A binder to this site on a PAAR domain-containing protein from Enterobacteriaceae faces a mixed chemical problem. Nonpolar side chains lie among glutamines, a threonine and the backbone groups of strands and loops. Burying the nonpolar surface is favorable, but polar groups buried along with it need hydrogen bonds to replace those they made with water.

The target sequence was: MMRKILCAGDVPKTGGQVLPPSAATCLIGNRQAALIGGQAFCAACGQTGIIIKAGGPYRPRYPGGEGALEFDVLQCGCQPLPKLLVVTHNQAKVEDQNQGITD

The starting nanobody sequence was: QVQLVESGGGLVQAGGSLRLSCAASGRTSSIVKMGWFRQAPGKERDIVAAIPLKYGITYYADSVKGRFTISRDNAKNTVYLQMNSLKPEDTAVYYCNADILDERVNRVSRSWGQGTQVTVSS

Modelled complex:
């Protein structure tokens, strides 16, 4: 499945924001790409949460680790855990099932 | 462990102002966010404002935007909530909160103050 790259300033479904990563990634436009294990703030429960994988296992790799994608989930105080939505851009996408082949 | 000590609550007339303070002590280097929640009688505890301690921007609930300001002291692990143009619906117990990152297991837990009552009379 082609999924948009998650960036700082993107949002949980429950509101809030994805925070800039603490380790090096890349820029999509003027926003840093987010990491698995990175942080986001959830406005519904008011807790900082940790970004965890959902869906297919393939991720872009950056110096700081694996990149997060749209529809990854935020481990926060909500039940169910909210999906992360890309709102900062509409172009940068990767395949989450395709190992070893890039376009 | 992190300890949070709140102060500044009280009774105030509608349209008035209060300034809440929250001092953090203990393992404060693990704090990634501080914030304020409030709980009115019969309601759940809701987020009011949050300030990340490293990266990110402040957050405000829609009901307080433009009236409340969260800030922190440059030299201290202290955050403030300046509450202006107070309304009777702002009446609640206000809780300071800290989000604490345990880097060993990459998990966030929450620490809470004891709460301070804010009462806004009409």
């Amino acid at each position: 499945m082609m999924r948009k790259i998650l960036c700082a300033g993107d949002v949980p479904k429950t509101g809030g924001q994805v925070l800039p990563p603490s380790a090096a990634t890349c820029l999509i436009g003027n926003r840093q790409a987010a990491l698995i294990g990175g942080q986001a703030f959830c406005a519904a429960c008011g807790q900082t949460g940790i970004i965890i994988k959902a869906g297919g296992p393939y991720r872009p790799r950056y110096p700081g680790g694996e990149g997060a994608l749209e529809f990854d989930v935020l481990q926060c105080g909500c039940q169910p855990l909210p999906k992360l939505l890309v709102v900062t851009h509409n172009q940068a996408k990767v395949e989450d099932q395709n190992q070893g082949i890039t376009d | 462990q992190v300890q949070l000590v709140e102060s500044g609550g009280g009774l105030v007339q509608a349209g008035g102002s209060l300034r809440l303070s929250c001092a953090a002590s203990g393992r404060t280097s693990s704090i990634v966010k501080m914030g304020w929640f409030r709980q009115a009688p019969g309601k759940e505890r809701d987020i009011v404002a949050a300030i990340p301690l490293k990266y990110g921007i402040t957050y405000y609930a829609d009901s307080v935007k433009g009236r409340f300001t969260i800030s922190r002291d440059n030299a201290k692990n202290t955050v403030y909530l300046q509450m202006n143009s107070l309304k009777p619906e702002d009446t609640a117990v206000y809780y300071c909160n800290a989000d604490i990152l345990d880097e060993r297991v990459n998990r966030v837990s929450r620490s809470w103050g004891q709460g301070t009552q804010v009462t806004v009379s009409s």

Structures and effects on binding were all computed, not measured, and each outcome reflects a model's assessment of the predicted interface. Residues are numbered sequentially along each chain, not by an antibody scheme.

In the starting complex, the binder's Ile47, Ala50 and Tyr59 gathered around target Phe41, while CDR2 also reached the target loop bearing Gln17 and Pro20. Lys33 in CDR1 and Asp99, Asn106 and Arg110 in CDR3 hydrogen-bonded to the target backbone. Each variant was made from, and compared with, the best design so far, called the baseline.

## Variant 1: positions 56, 106 and 108

G56D/N106G/V108L sharply decreased predicted affinity. Binder Asn106 had hydrogen-bonded to the backbone of target Gly37, and binder Val108 had rested on target Thr48 and Ile50, whereas Gly56 in CDR2 only grazed the target. The variant could not be placed reliably. Losing the asparagine side chain is a plausible cause, although its effect was not isolated.

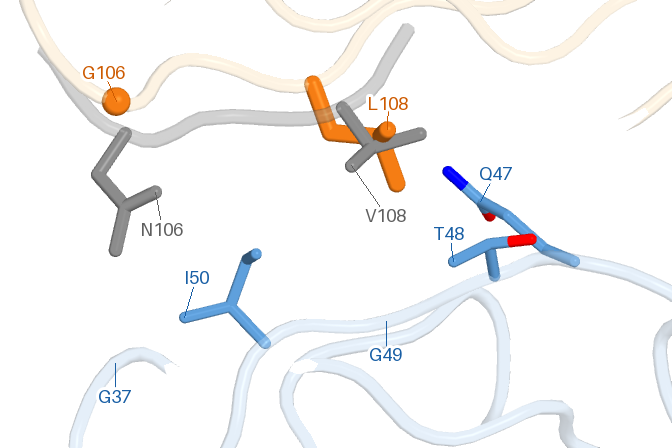
V108L and N106G are overlaid on the earlier pose near target Gly37, Thr48 and Ile50, with old side chains gray, new ones orange and target residues blue. Each close-up shows one of several predicted models, with close polar atoms joined by dashes; some don't hold up in repeat predictions, and the text doesn't count them.

## Variant 2: positions 32 and 59

With V32A/Y59P, predicted affinity fell steeply. Binder Val32 had touched target Thr48, and binder Tyr59 had covered target Phe41 and Ala43, but no dependable pose remained. Both mutations removed packing surface, and proline, which lacks a backbone NH, may also have disturbed the binder's local structure.

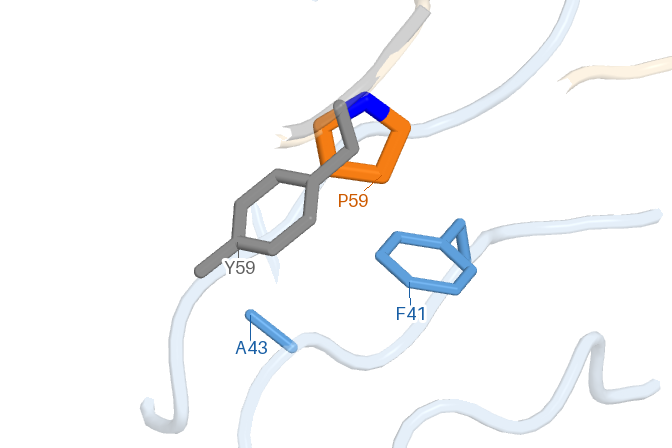
Y59P is superimposed on the earlier pose beside target Phe41 and Ala43.

## Variant 3: positions 59, 107 and 108

Y59F/R107S/V108D produced a large decrease in predicted affinity and left the binding mode uncertain. Phenylalanine retained the ring that had met target Phe41, and binder Arg107 had only brushed target Gln75. Suspicion therefore falls on V108D, which put a charge where valine had lain against target Thr48 and Ile50.

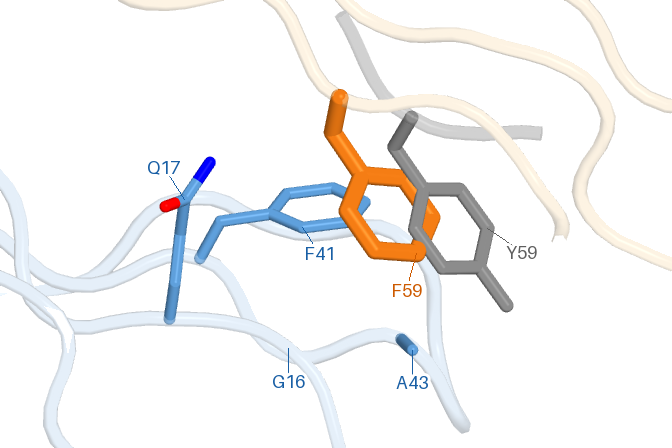
Y59F is shown with target Gly16, Gln17, Phe41 and Ala43.

## Variant 4: positions 57, 59 and 108

I57D/Y59W/V108M increased predicted affinity, and all three mutations entered the baseline. Binder Trp59 kept tyrosine's contacts with target Phe41 and Ala43, while binder Asp57 replaced packing against target Gln17 with a backbone hydrogen bond to it. Binder Met108 stayed on target Thr48 and reached Gln39, giving up valine's contact with target Ile50 and its backbone hydrogen bond to target Gln47. Binder Val32 also left target Thr48. The broader ring or the longer, flexible methionine may have outweighed these losses, but neither can be credited alone.

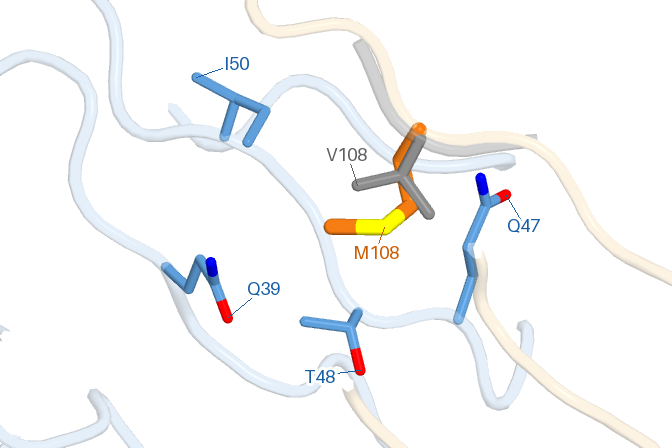
V108M appears among target Gln39, Gln47, Thr48 and Ile50.

## Variant 5: positions 56 and 59

G56I/W59V greatly lowered predicted affinity, and no trustworthy complex emerged. Valine was probably too small to cover target Phe41 and Ala43 as tryptophan had. Binder Gly56 had scarcely met target Leu19 and Pro20, but a branched residue there may have strained the CDR2 loop.

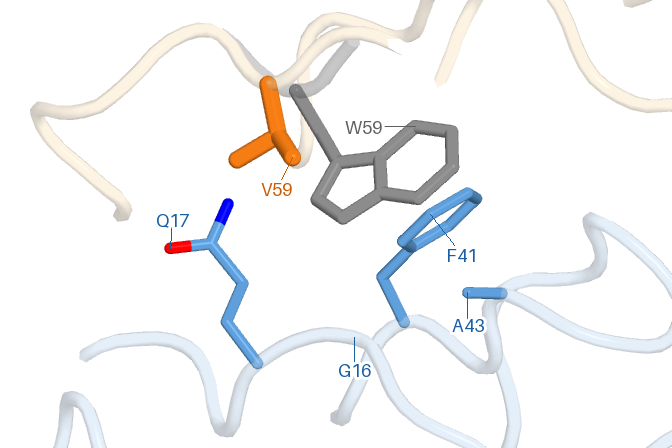
W59V is laid onto the earlier pose near target Gln17, Phe41 and Ala43.

## Variant 6: positions 55, 57 and 99

After Y55H/D57S/D99S, predicted affinity dropped far below the baseline. Binder Asp99 had hydrogen-bonded to both the backbone and the side chain of target Thr48, an arrangement that the shorter, neutral serine might not reproduce. Binder Tyr55 had lain on target Pro20 and Ser22, and binder Asp57 had bonded through its backbone to target Gln17. Without a reliable new pose, the fate of these contacts was unknown.

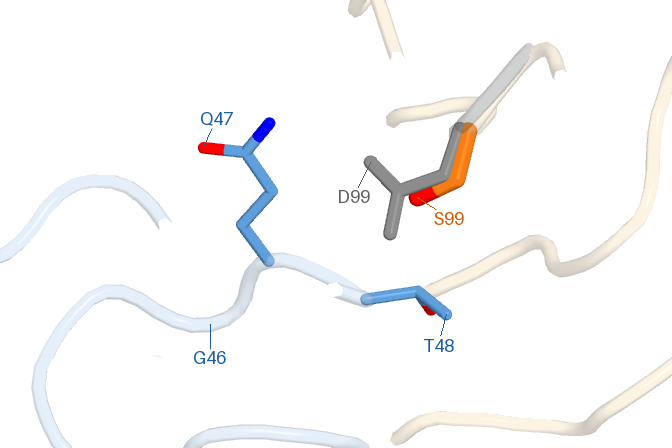
D99S is overlaid on the earlier pose beside target Gly46, Gln47 and Thr48.

## Variant 7: positions 59 and 110

W59L/R110K decreased predicted affinity substantially, leaving the binder's placement unresolved. Leucine offered less surface than tryptophan to target Phe41 and Ala43. Binder Arg110 had lain along target Gln47 and hydrogen-bonded to the backbone of target Cys45; lysine kept its charge but lacked its flat guanidinium group. Either mutation could have been responsible.

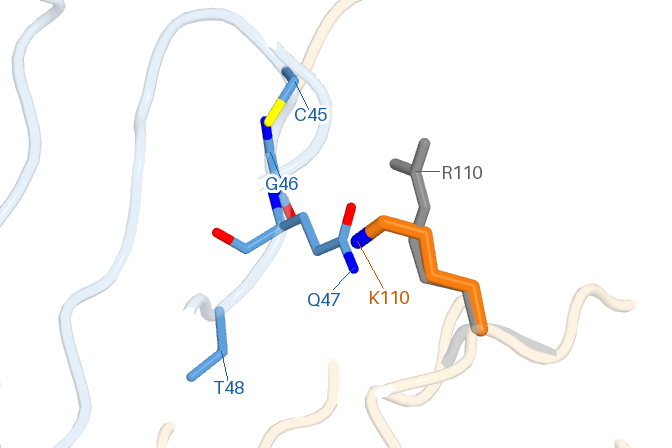
R110K is placed on the earlier pose with target Cys45, Gly46, Gln47 and Thr48.

## Variant 8: positions 52, 55 and 58

The combination P52D/Y55S/T58K brought a steep decline in predicted affinity and gave no convincing pose. Binder Pro52 and Thr58 had only skimmed target Leu19 and Gln17, respectively, but binder Tyr55 had covered target Pro20 and Ser22. Removing that ring while placing a carboxylate near a leucine probably made CDR2 too polar for this loop.

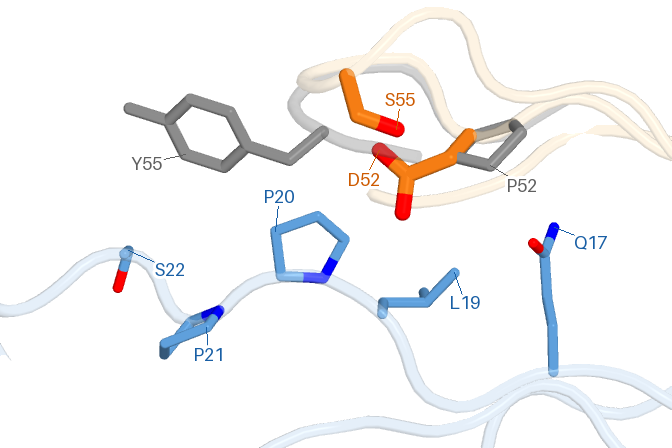
Y55S and P52D are superimposed on the earlier pose near target Leu19, Pro20 and Ser22.

## Variant 9: positions 50, 101 and 110

For A50V/L101V/R110V, predicted affinity was much lower, and the complex was poorly defined. Binder Ala50 already touched target Phe41, so valine may have crowded the ring. Valine at binder position 110 could not supply a side-chain hydrogen bond to the backbone of target Cys45. Binder Leu101 had made only glancing contact with target Gln39 and Ile50.

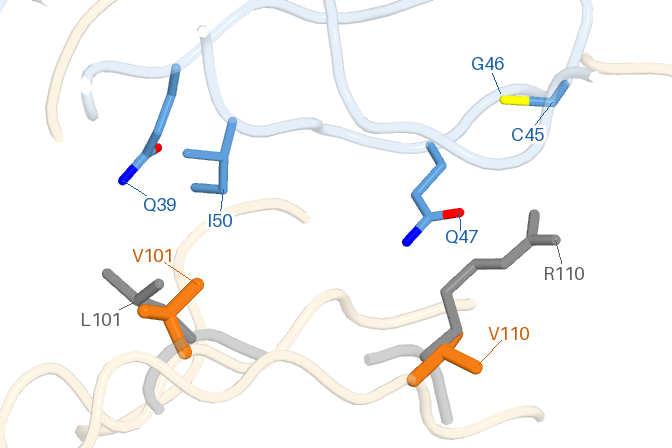
R110V and L101V are laid onto the earlier pose near target Gln39, Cys45, Gln47 and Ile50.

## Variant 10: positions 52 and 55

With P52F/Y55W, predicted affinity rose, and the pair was carried forward. Where proline had hardly reached target Leu19, binder Phe52 packed against both Leu19 and Phe41 of the target. Binder Trp55 covered target Leu19 and Pro20, whereas tyrosine had covered Pro20 and Ser22. Together the rings appear to have joined the target's loop and strand into one buried hydrophobic patch, offsetting the loss of binder Asp57's backbone hydrogen bond to target Gln17.

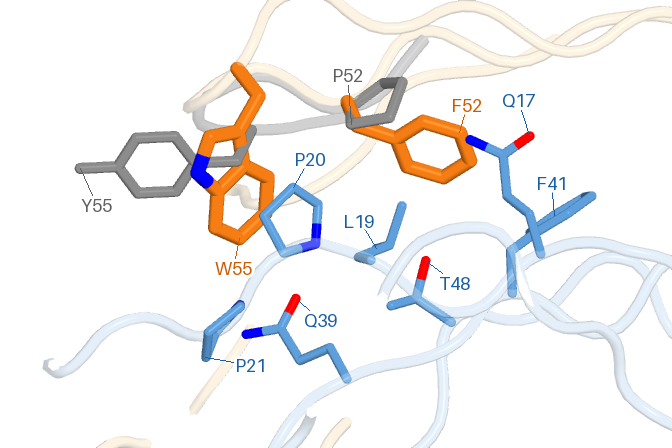
Y55W and P52F are shown with target Leu19, Pro20 and Phe41.

## Variant 11: positions 52, 106 and 110

F52G/N106E/R110Y caused a large fall in predicted affinity. Binder Gly52 no longer engaged target Leu19 or Phe41, and binder Glu106 lost the hydrogen bond to target Gly37 and only grazed Ile50. Binder Tyr110 remained on target Gln47 but bonded to the target backbone at Thr48 instead of Cys45. Packing shifted elsewhere too, with binder Met108 moving from target Gln39 to Ile50. The new contacts apparently could not replace those lost.

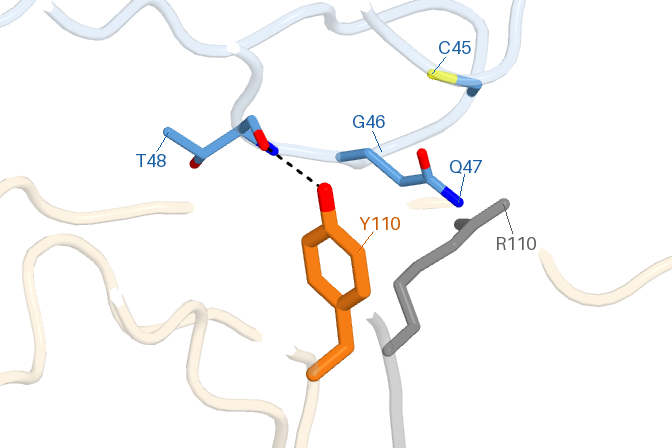
R110Y appears beside target Cys45, Gly46, Gln47 and Thr48.

## Variant 12: positions 59 and 99

W59L/D99E strongly reduced predicted affinity, and no credible pose was found. Glutamate preserved the charge, but its extra methylene may have misaligned the hydrogen bonds that aspartate made to target Thr48. Leucine again removed the ring over target Phe41 and Ala43, as in variant 7, so the decrease cannot be assigned to D99E alone.

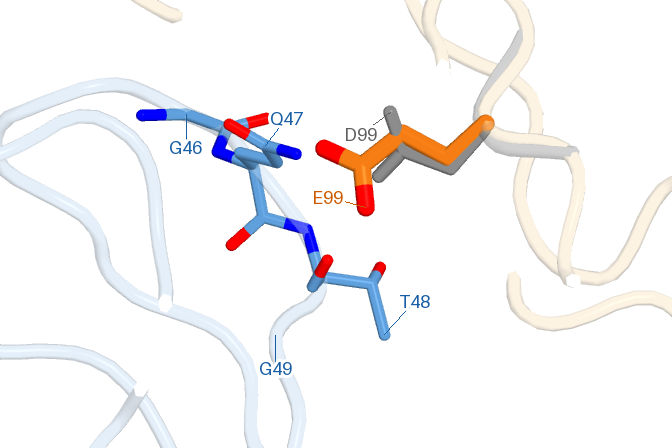
D99E is overlaid on the earlier pose near target Gln47, Thr48 and Gly49.

## Variant 13: positions 52, 55 and 108

Following F52P/W55Y/M108L, predicted affinity decreased sharply. The restored binder Pro52 touched target Leu19 but not Phe41, and binder Tyr55 touched target Pro20 but not Leu19. Binder Leu108 kept target Thr48 and traded Gln39 for Gly49 and Ile50. Binder Asp57 regained its hydrogen bond to target Gln17, while binder Arg110 lost its bond to target Cys45. The result supported the value of the larger CDR2 rings, although M108L may have contributed.

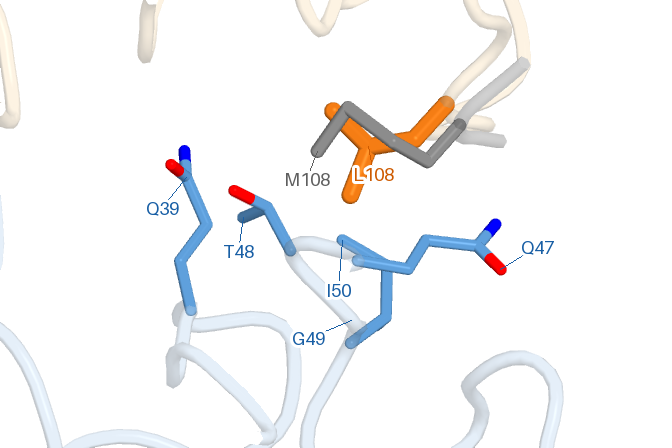
M108L is shown among target Gln39, Thr48, Gly49 and Ile50.

## Variant 14: positions 52 and 106

F52V/N106D left predicted affinity far lower and the pose in doubt. Valine probably could not span target Leu19 and Phe41 as phenylalanine had. Aspartate resembles asparagine in shape but lacks its amide donor, so it was unlikely to keep the hydrogen bond to the backbone of target Gly37, and it introduced a charge where asparagine had met target Ile50.

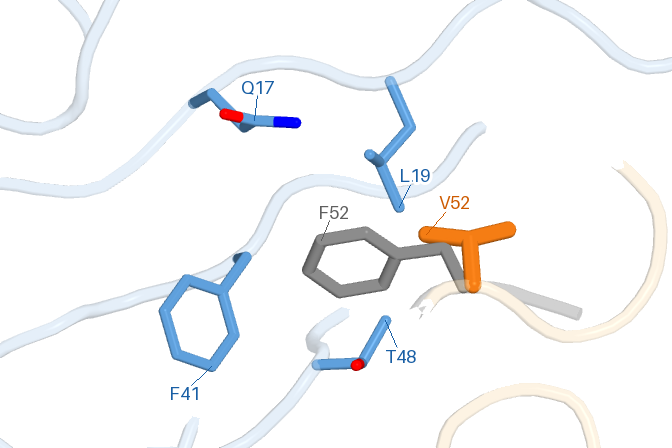
F52V is placed on the earlier pose with target Gln17, Leu19, Phe41 and Thr48.

## Variant 15: positions 56, 57 and 58

G56D/D57L/T58W gave an increase in predicted affinity and became the baseline. Binder positions 57 and 58 had only brushed the target; now Leu57 rested on target Pro20, and Trp58 made a backbone hydrogen bond to target Gln17. Binder Asp56, like the glycine before it, had no persistent contact. Binder Asp99 lost its packing against target Gln47, and binder Arg110 its hydrogen bond to target Cys45. Leucine plausibly suited the nonpolar proline ring better than aspartate, but the contacts did not reveal what the tryptophan side chain contributed.

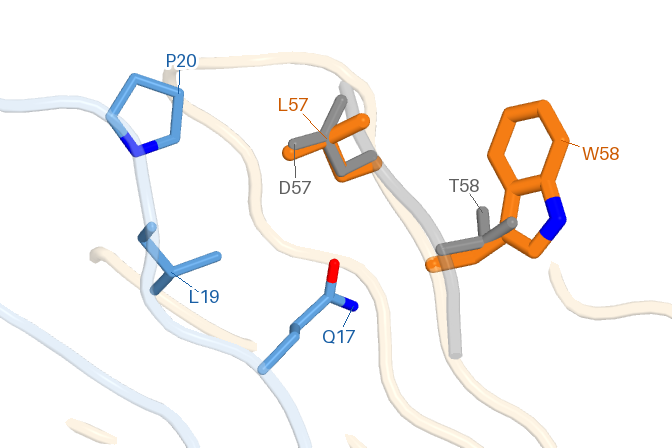
D57L and T58W appear beside target Gln17, Leu19 and Pro20.

## Variant 16: positions 58, 108 and 110

With W58I/M108D/R110N, predicted affinity declined greatly, and the binder could not be positioned with confidence. As in variant 3, aspartate replaced a nonpolar side chain at binder position 108, here one lying on target Gln39 and Thr48, and burying its charge was probably costly. The other mutations may have disturbed binder Trp58's backbone bond to target Gln17 and binder Arg110's packing along target Gln47.

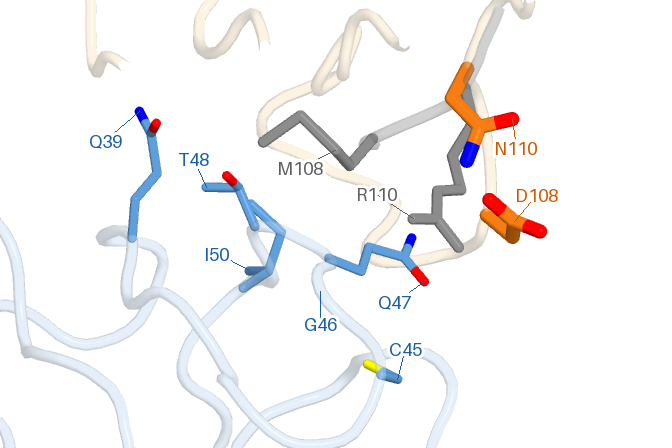
M108D and R110N are superimposed on the earlier pose near target Gln39, Gln47 and Thr48.

## Variant 17: positions 33, 101 and 110

K33F/L101E/R110W led to a major decrease in predicted affinity, with no reliable binding mode. Binder Lys33 had lain against target Phe41 and hydrogen-bonded to the backbone of target Gly46, a bond that a phenyl ring cannot make. A new charge near target Ile50, or a bulky indole against target Gln47, could also have been unfavorable.

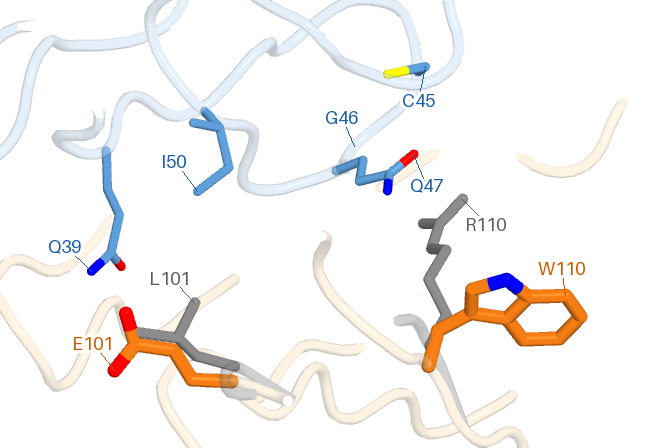
R110W and L101E are laid onto the earlier pose near target Gln39, Cys45, Gln47 and Ile50.

## Variant 18: positions 33, 55 and 105

K33R/W55Y/V105T lowered predicted affinity by a wide margin. Binder Arg33 reproduced lysine's contacts with target Phe41 and Gly46, and binder Tyr55 kept target Leu19 and Pro20 while adding a hydrogen bond to the latter's backbone. Binder position 105 had no lasting contact before or after. The contacts therefore did not explain the decrease.

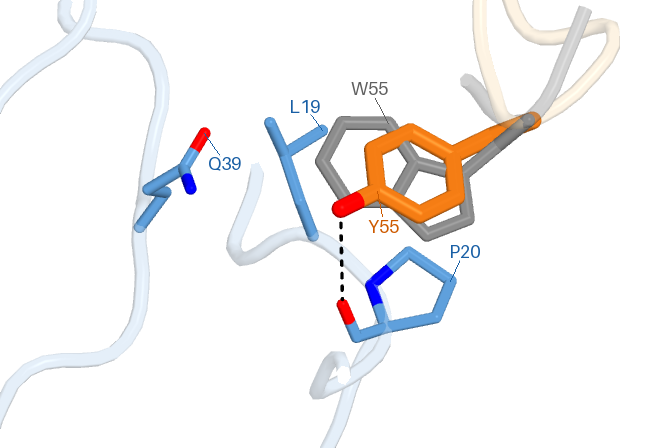
W55Y is shown with target Leu19, Pro20 and Gln39.

## The resulting interface

Variant 15 was the best design overall. It carried P52F/Y55W/G56D/I57L/T58W/Y59W/V108M relative to the start, and its predicted affinity was far higher, with a confidently modelled interface.

Its sequence was: QVQLVESGGGLVQAGGSLRLSCAASGRTSSIVKMGWFRQAPGKERDIVAAIFLKWDLWWYADSVKGRFTISRDNAKNTVYLQMNSLKPEDTAVYYCNADILDERVNRMSRSWGQGTQVTVSS

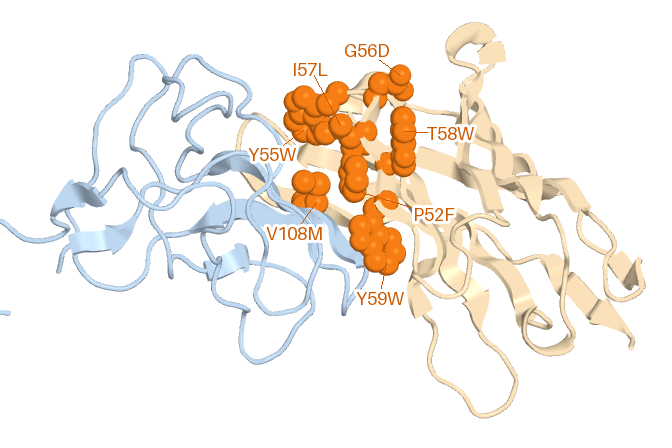
The whole final complex is shown with the target pale blue, the binder pale orange and the side chains that differ from the start as orange spheres.

The predictions favored a binder that covers target Leu19, Pro20 and Phe41 with large nonpolar side chains from CDR2. Binder Phe52 bridged target Leu19 and Phe41, binder Trp55 and Leu57 covered the target loop, and binder Trp59 lay on target Phe41 and Ala43. The binder's framework Phe37 and Ile47, with its small Ala50, completed the packing around target Phe41 and Gly46. Nearby, the flexible, uncharged binder Met108 suited target Gln39 and Thr48.

They also favored keeping closely matched polar partners: binder Lys33 for the backbone of target Gly46, binder Asp99 for target Thr48, and binder Asn106 for the backbone of target Gly37. The binder's backbone at position 58 served target Gln17, and its Arg110 lay along target Gln47. Every variant that altered binder position 33, 99, 106 or 110 had much lower predicted affinity, even when the replacement was conservative.

Because mutations always came in groups, these preferences remain inferences. Within that limit, the predictions argued against shrinking the binder's rings at 52, 55 and 59, placing aspartate at its position 108, or changing the reach or donor chemistry of its hydrogen-bonding side chains.